# Reading a nanobody interface on an ABM domain, mutant by mutant

The surface we looked at belongs to an ABM domain-containing protein from Streptomycetaceae. Our nanobody covered a helical stretch and the strands beside it, where arginines and glutamates mingle with small side chains.

Here is the target: MLRTVLEMRVHEGREDEFRATWLETARAAALLPGCAGQTLLRDPHDPHLHLIMADWADRASLEAFRNSPQRAELSARLETFRASARRRVLETVAHIPARPTEER

And here is the starting nanobody: QVQLQESGGGLVQPGGSLRLSCAASGSIDSLDFVGWYRQVPGKERELVATIPTDGSTNFADSARGRFTISRGNAKNTVYLQMNNLKPEDTAVYYCWSLDDRDGYTNTWGQGTQVTVSS

The predicted pose of the binder on its target:
Amino acid sequence: MLRTVLEMRVHEGREDEFRATWLETARAAALLPGCAGQTLLRDPHDPHLHLIMADWADRASLEAFRNSPQRAELSARLETFRASARRRVLETVAHIPARPTEER
Amino acid sequence: QVQLQESGGGLVQPGGSLRLSCAASGSIDSLDFVGWYRQVPGKERELVATIPTDGSTNFADSARGRFTISRGNAKNTVYLQMNNLKPEDTAVYYCWSLDDRDGYTNTWGQGTQVTVSS
């Protein structure tokens, strides 16, 4: 599983517009094969700092997203609400799931 | 940052063809996307066509089957061939690019007018 992290600074006073636009636009990307989820995060101590985390089943799924019109639209529509962004691609090397409370 | 300039717009009759050109100030081979958007006055820009790094082309439903997008031999040019043009294709057409390496930068051309009228 691969995780992409897009770090950016959202312009002062544009946070609600950014979030609303991201929610509207990112739903199309969630339908792409191998998308395992997308999360928008904000630093509570630096509210302009935001992260978009996305999980991808494999490298083929990530590359399909990278070449997709859905990614093109995400970038084109969000640009006015944010400063330049930095993207990282990370591999999941270990994961401990939450303990089930109902079974066992 | 790359700069983009469009040309090739104009007036054409329904069913006609136009070829739009986009000249970049530098190489476009490493850009994540190069493509075309269009805008009708009073509406938001809409995607027409993209050509990402892997060369796979994508088109809006309204353009699919009628338009093609290609890179030029000079590695700094992108073309939009528009065939079977219709009045609803009337818009300002913008060349656009995305560069992930340069602060995730979107770049827009100044636009070229396409008018389809009988």
């Amino acid at each position: 599983m691969l995780r992409t992290v897009l770090e950016m600074r959202v312009h002062e006073g544009r946070e609600d517009e950014f979030r609303a636009t991201w929610l509207e636009t990112a739903r199309a990307a969630a339908l792409l094969p191998g998308c395992a989820g997308q999360t928008l995060l904000r630093d509570p101590h630096d509210p302009h700092l935001h992260l978009i985390m996305a999980d991808w089943a494999d490298r083929a799924s990530l590359e399909a997203f990278r070449n997709s019109p859905q990614r093109a639209e995400l970038s084109a529509r969000l640009e006015t609400f944010r400063a330049s962004a930095r993207r990282r691609v990370l591999e999941t090397v270990a994961h401990i799931p939450a303990r089930p409370t109902e079974e066992r | 940052q790359v700069q983009l300039q469009e040309s090739g717009g104009g007036l054409v009759q329904p069913g006609g063809s136009l070829r739009l050109s986009c000249a970049a100030s530098g190489s476009i081979d490493s850009l994540d996307f190069v493509g075309w958007y269009r805008q009708v006055p009073g509406k938001e820009r809409e995607l027409v066509a993209t050509i990402p790094t892997d060369g796979s082309t994508n088109f809006a439903d309204s353009a699919r089957g009628r338009f093609t997008i290609s890179r030029g031999n000079a590695k700094n040019t992108v073309y939009l061939q528009m065939n079977n043009l219709k009045p609803e294709d009337t818009a300002v057409y913008y060349c656009w690019s995305l560069d992930d390496r340069d602060g995730y930068t979107n770049t827009w051309g100044q636009g070229t007018q396409v008018t389809v009228s009988s």

Every structure and every effect on binding here was a computational prediction, not a measurement. Numbering runs sequentially along each chain, without an antibody scheme. A script chose the mutations, always in the nanobody, and each mutant was compared with the template, the best design up to that point.

## 1. T50A and G103L

Looking at T50A with G103L, the predicted binding verdict was strongly unfavorable. T50 in CDR2 had only grazed target A72, while G103 in CDR3 had hydrogen-bonded to target A85, backbone to backbone. The mutant had no reliable pose, so we kept the starting design.

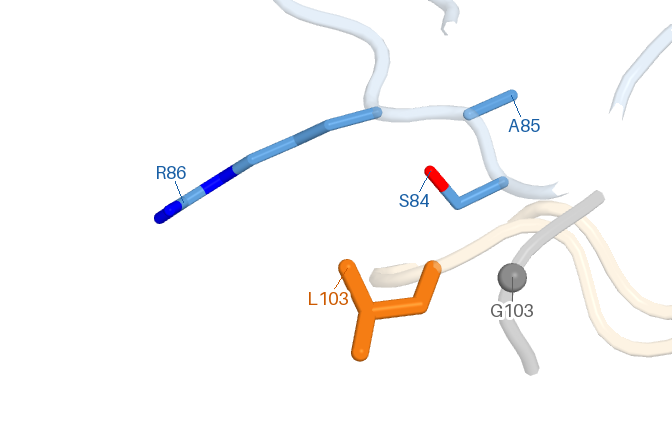
G103L beside target S84, A85 and R86, with the old side chain gray, the new one orange and target residues blue. Throughout, dashed lines are the polar contacts of just the one model drawn; a bond that most other predictions lack is treated as absent in the text.

## 2. P52L, S56Q and G103H

Once P52L, S56Q and G103H were adopted, the nanobody was predicted to bind far more loosely. In CDR2, P52 had rested against target N67 and S56 had brushed it. Larger residues may have crowded that spot, but CDR3 changed too, and no dependable complex emerged.

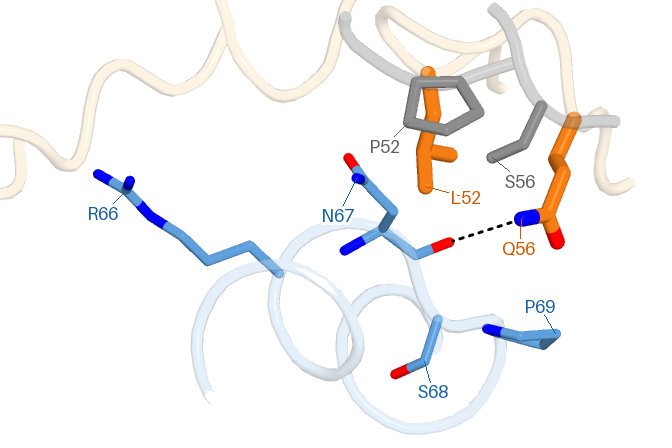
P52L and S56Q near target R66, N67, S68 and P69.

## 3. F33M, D54P and D100A

Edited by F33M, D54P and D100A, the nanobody was expected to bind much less strongly. F33 in CDR1 had covered target N67, S68, R71 and A72. D54 in CDR2 had hydrogen-bonded to target N67, and D100 in CDR3 had formed salt bridges with target R71 and R87. A ring and two carboxylates disappeared together, leaving the placement uncertain.

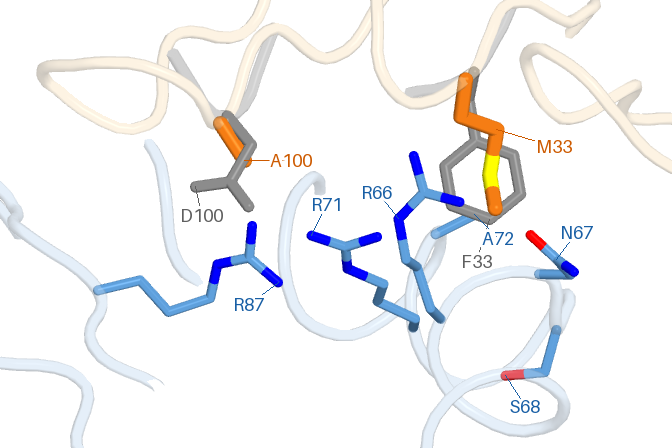
F33M and D100A with target N67, R71, A72 and R87.

## 4. Y104D and N106D

The modelled interaction of the Y104D, N106D mutant lost a great deal of strength against the template. In CDR3, Y104 had packed against target L6, S75, R82 and A85 and hydrogen-bonded to R71. N106 had hydrogen-bonded to target S75 beside E79. No pose was convincing; perhaps aspartates suited neither the greasy L6 nor the acidic E79.

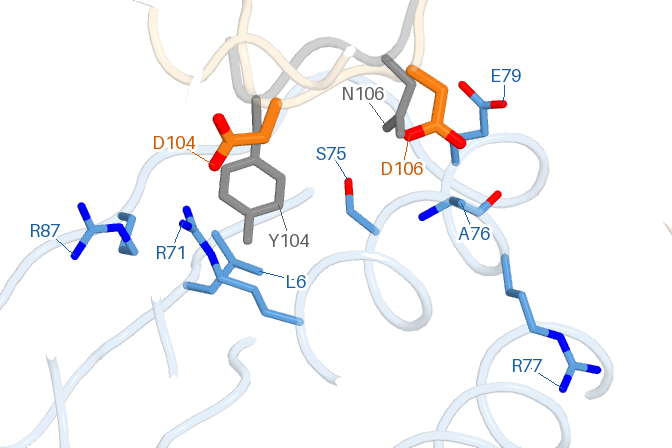
Y104D and N106D, laid onto the template's pose, near target L6, S75 and E79.

## 5. F33L, L98V and G103S

When F33L, L98V and G103S were introduced, the computed verdict was severe impairment. L98 in CDR3 had leaned on target S75. Valine is shorter, and leucine at 33 lacks the flat ring, so packing may have suffered, though we had no trustworthy pose to check.

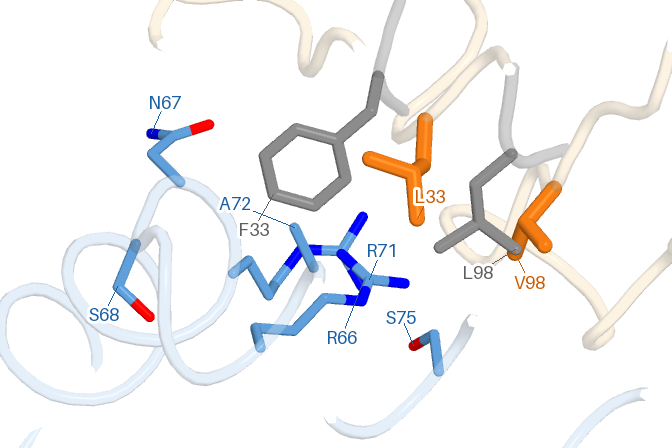
F33L and L98V facing target N67, R71, A72 and S75.

## 6. F33V, T50N and D100I

For F33V, T50N and D100I, the binding prediction was heavily unfavorable. Valine offered less surface to the target helix than F33, and isoleucine could not pair with target arginines as D100 had. Either might explain the unresolved pose, and T50N's part was unknown.

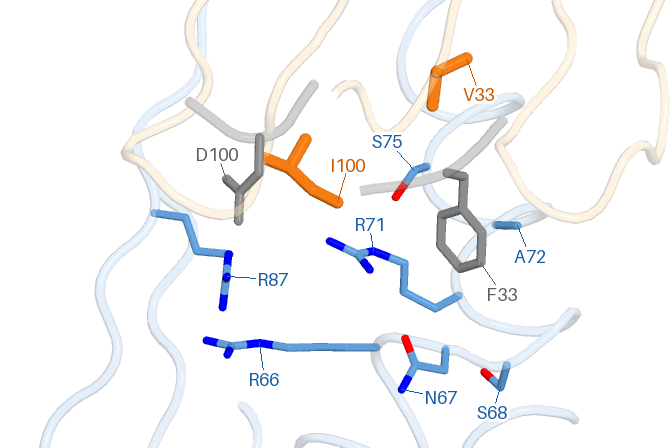
D100I and F33V among target N67, R71, A72 and R87.

## 7. F33D, N58D and Y104K

With F33D, N58D and Y104K in place, the nanobody bound far more loosely in the prediction. N58 in CDR2 had lain against target P69. All three packing residues became charged, and the lysine risked repulsion from target R71 and R82. No clear binding mode remained.

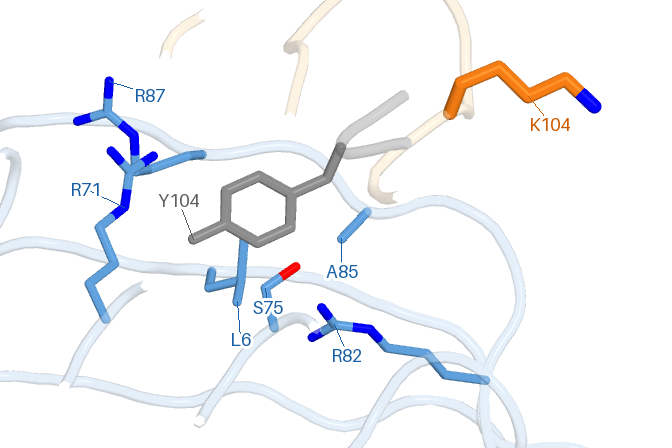
Y104K, laid onto the template's pose, near target L6, R71 and R82.

## 8. S56D, G103S and N106F

Given S56D, G103S and N106F, the nanobody was computed to bind much more weakly. Phenylalanine could not reproduce N106's side-chain hydrogen bonding at target S75. That was a plausible cost, but with three changes and no settled pose we could not isolate it.

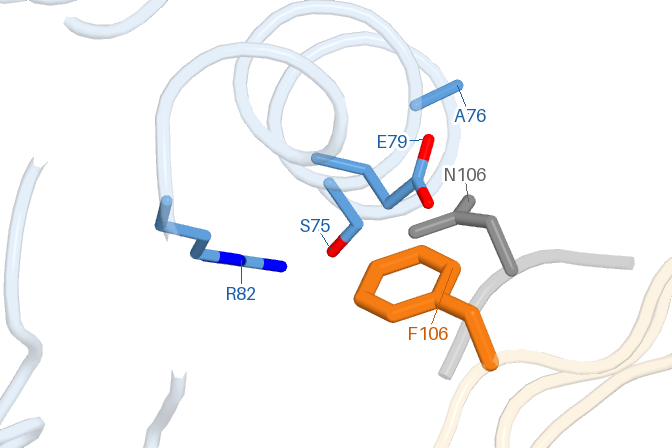
N106F beside target S75, A76, E79 and R82.

## 9. D54G, D100E and N106R

The D54G, D100E, N106R mutant's predicted interaction fell far below the template's. Glycine removed the side chain facing target N67, glutamate lengthened the acid facing target R71, and arginine added bulk by target S75. Its charge might have suited target E79, yet no credible complex appeared.

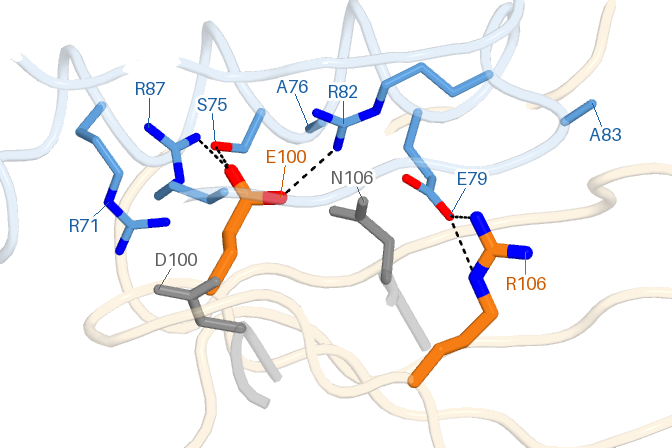
D100E and N106R with target R71, S75, E79 and R87.

## 10. Y104E and N106L

Introducing Y104E and N106L brought a large predicted impairment, again without a firm pose. These mutations put a charge where tyrosine had met target L6, and a hydrocarbon where asparagine had bonded to target S75. Both were possible mismatches.

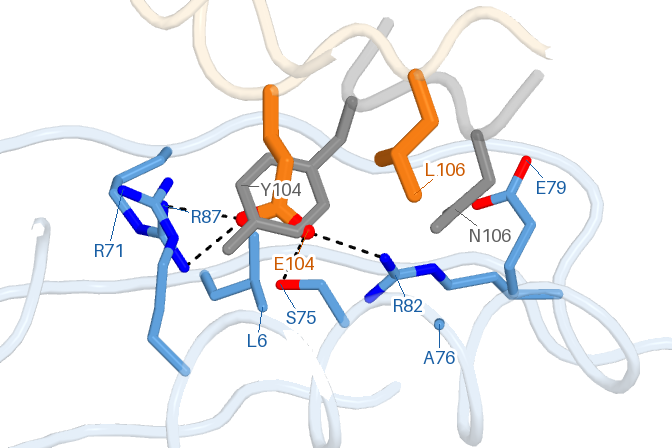
Y104E and N106L near target L6, R71, S75 and E79.

## 11. L98N and G103M

Looking at L98N with G103M, the modelled binding verdict was sharply unfavorable. A polar amide replaced the leucine against target S75, and a long nonpolar chain replaced the glycine by target A85. With the docking in doubt, contacts could not tell us which mattered.

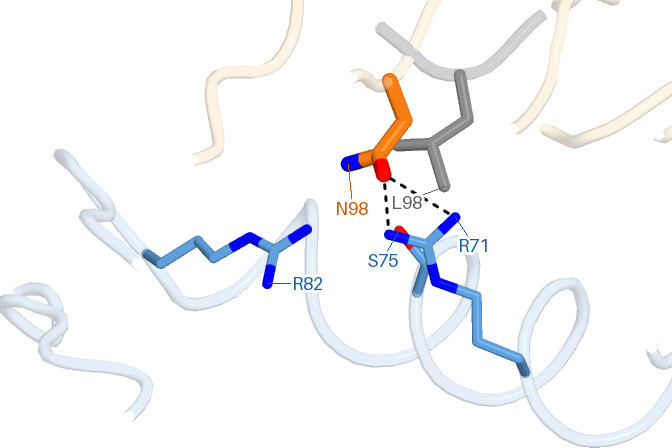
L98N beside target R71, S75 and R82.

## 12. F33Y and D100N

Once F33Y and D100N were adopted, predicted binding became much looser. Both look conservative, but tyrosine adds a hydroxyl to the ring against the target helix, and asparagine gives up the charge that paired with target R71 and R87. Either could have cost this mutant its defined pose.

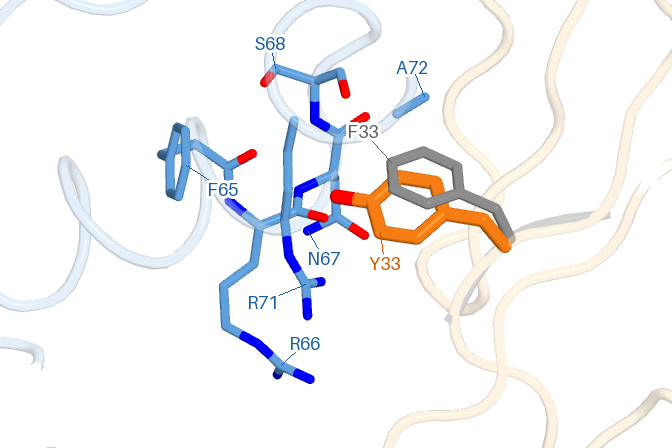
F33Y, laid onto the template's pose, near target F65, N67, R71 and A72.

## 13. F33V, D54Y and G103P

Carrying F33V, D54Y and G103P, the nanobody was expected to bind far less strongly. Two partners of target N67 changed shape, and proline, lacking a backbone NH, may have disturbed the pairing with target A85. The model offered no secure placement.

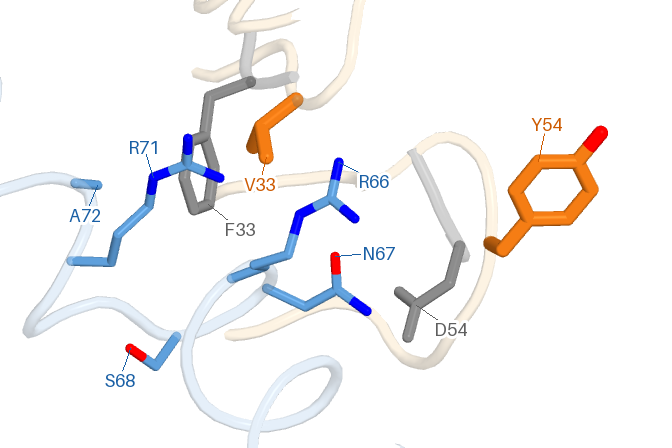
F33V and D54Y around target N67, S68, R71 and A72.

## 14. S56L and L98V

The computed interaction of the S56L, L98V mutant lost much of the template's strength. S56 had scarcely reached target N67, and L98 had packed only against target S75. Such modest contacts did not readily explain why the pose became unreliable, and the starting design remained our template.

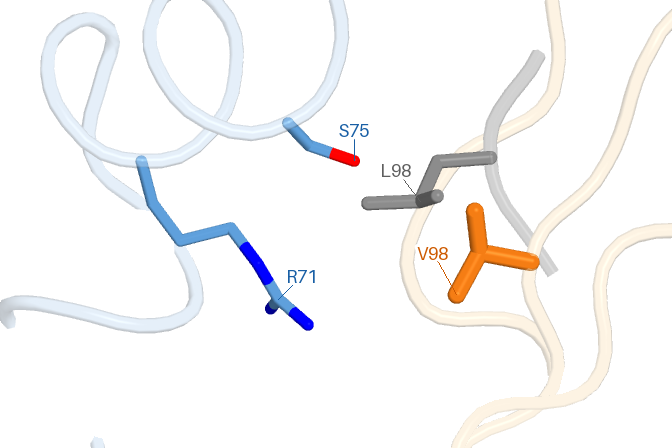
L98V next to target R71 and S75.

## 15. D32E, W96Y and Y104I

When D32E, W96Y and Y104I were introduced, the predicted verdict for binding was improvement. D32 in CDR1 had formed salt bridges with target R66 and R71, whereas E32 made no lasting contact. Y96 in CDR3 packed against target A72, as tryptophan had.

I104 gave up tyrosine's contacts with target S75 and R71. It kept target L6, R82 and A85, reached R86 and R87, and made a backbone hydrogen bond with R82. A branched hydrophobe may fit this strand surface better, though the three mutations shared the credit.

Elsewhere, L98 gained packing on target R71 as F33 lost it, framework Y37 left target A76, and G103 lost its bond to target A85. This mutant became the template.

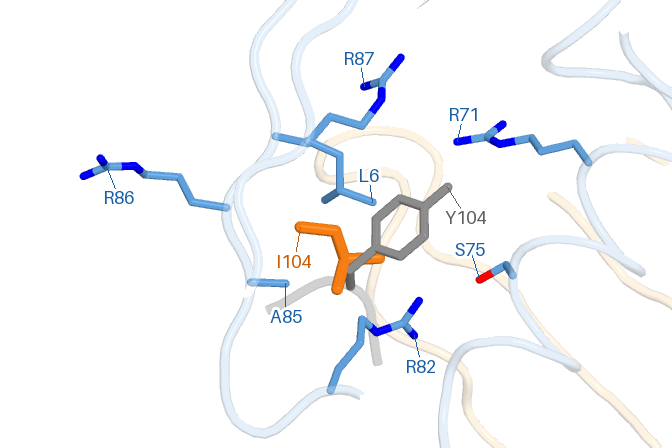
Y104I against target L6, R82, A85, R86 and R87.

## 16. F33L and I104Y

For F33L with I104Y, the binding prediction was strongly unfavorable. F33 had still covered target N67, S68 and A72, and I104 had lain along the target strands. Tyrosine had allowed a pose in the starting design, so the lack of one here may reflect F33L or the changed surroundings.

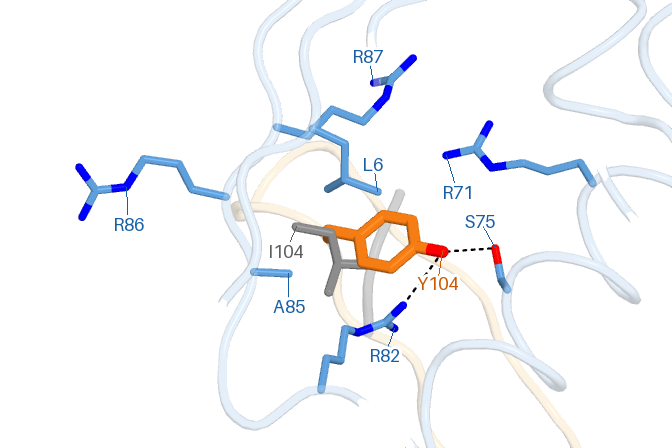
I104Y near target L6, R82, A85 and R87.

## 17. P52Y and D100R

With P52Y and D100R adopted, the nanobody was modelled as binding far more loosely, in no definite orientation. In this template, D100 had made a salt bridge with target R71 and a backbone hydrogen bond with R66. Arginine probably met repulsion there, while tyrosine may have crowded target N67.

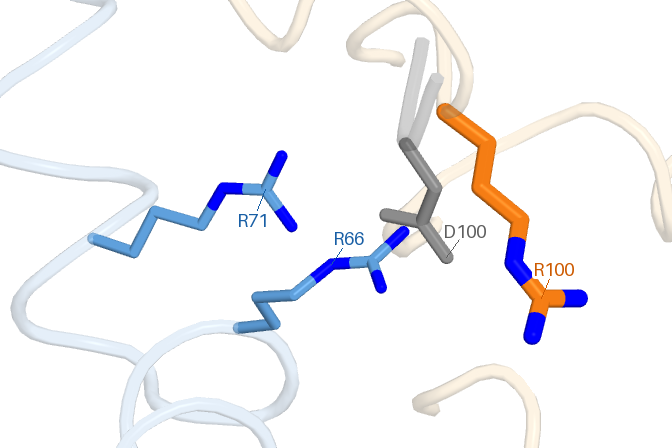
D100R, laid onto the template's pose, facing target R66 and R71.

## 18. D54E, D100E and I104Y

Edited by D54E, D100E and I104Y, the nanobody was predicted to bind much less strongly, and its pose was doubtful. Both acids kept their charge but grew by a carbon, possibly overshooting target N67 and R71. The returning tyrosine clouded that reading, and mutant 15 stayed the template.

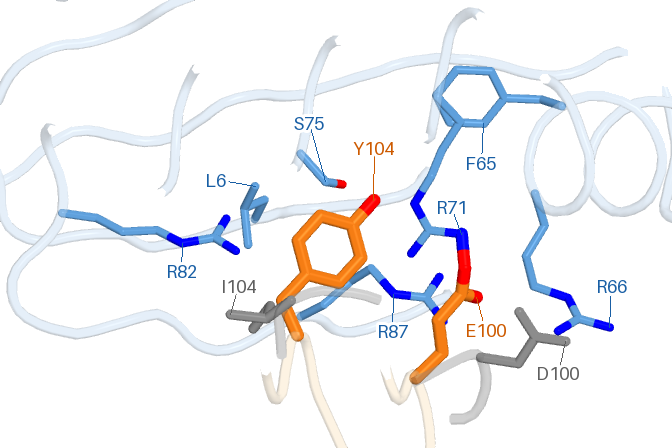
I104Y and D100E with target L6, R66, R71 and R87.

## 19. N58W and G103E

The predicted interaction of the N58W, G103E mutant gained strength over the template. W58 packed against target P69 as asparagine had, but offered a broad ring, a natural partner for proline. G103 had only skimmed target R71, S75 and R87, whereas E103 formed a salt bridge with target R86.

Y96 also gained target A76, and I104 paired backbones with target A85. Position 103 evidently could take a side chain, perhaps helped by its charge or the new template. Neither mutation was tested alone, and we kept both.

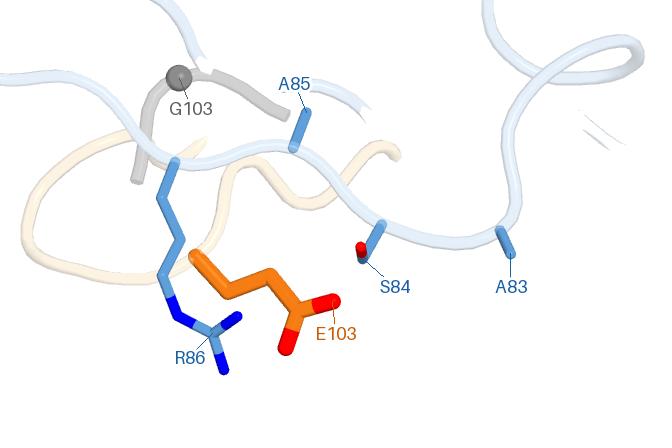
G103E beside target A85 and R86, with the old binder laid onto the new pose.

## What the predictions favored

Mutant 19 was the best overall, carrying D32E, N58W, W96Y, G103E and Y104I. Its predicted binding was far better than the starting design's, with a moderately confident interface.

Here is its sequence: QVQLQESGGGLVQPGGSLRLSCAASGSIDSLEFVGWYRQVPGKERELVATIPTDGSTWFADSARGRFTISRGNAKNTVYLQMNNLKPEDTAVYYCYSLDDRDEITNTWGQGTQVTVSS

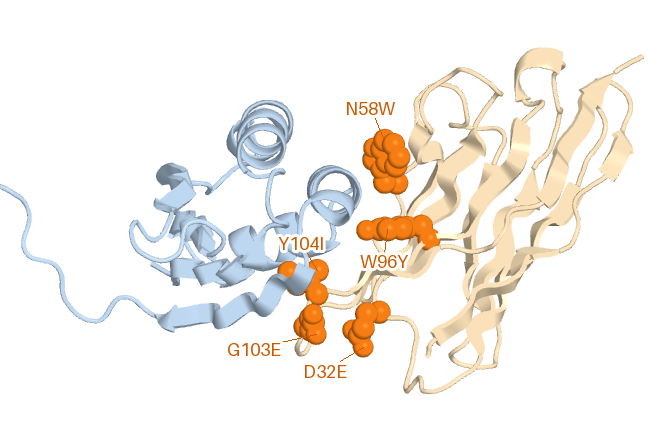
The final complex, with the target pale blue, the nanobody pale orange and side chains that differ from the start as orange spheres.

Along the target helix, the predictions favored aromatic and aliphatic packing: F33 on target N67, S68 and A72, W58 and framework L47 on P69, Y96 on A76, and L98 on R71 and S75. Polar partners completed that face, with D54 bonding to target N67, Y37 to E73, N106 to S75 and E79, and framework W108 to E79.

The target's arginines were best met by acids, with D100 facing R66, R71 and R87, and E103 facing R86. Beside them, the branched hydrophobe I104 covered target L6 and paired backbones with A85.

Every mutant that replaced F33, P52, D54, L98, D100 or N106, or charged position 104, fared much worse, although mutations always came in groups. The predictions therefore favored keeping those residues, avoiding charge at 104, and distrusting even conservative swaps at 33 and 100.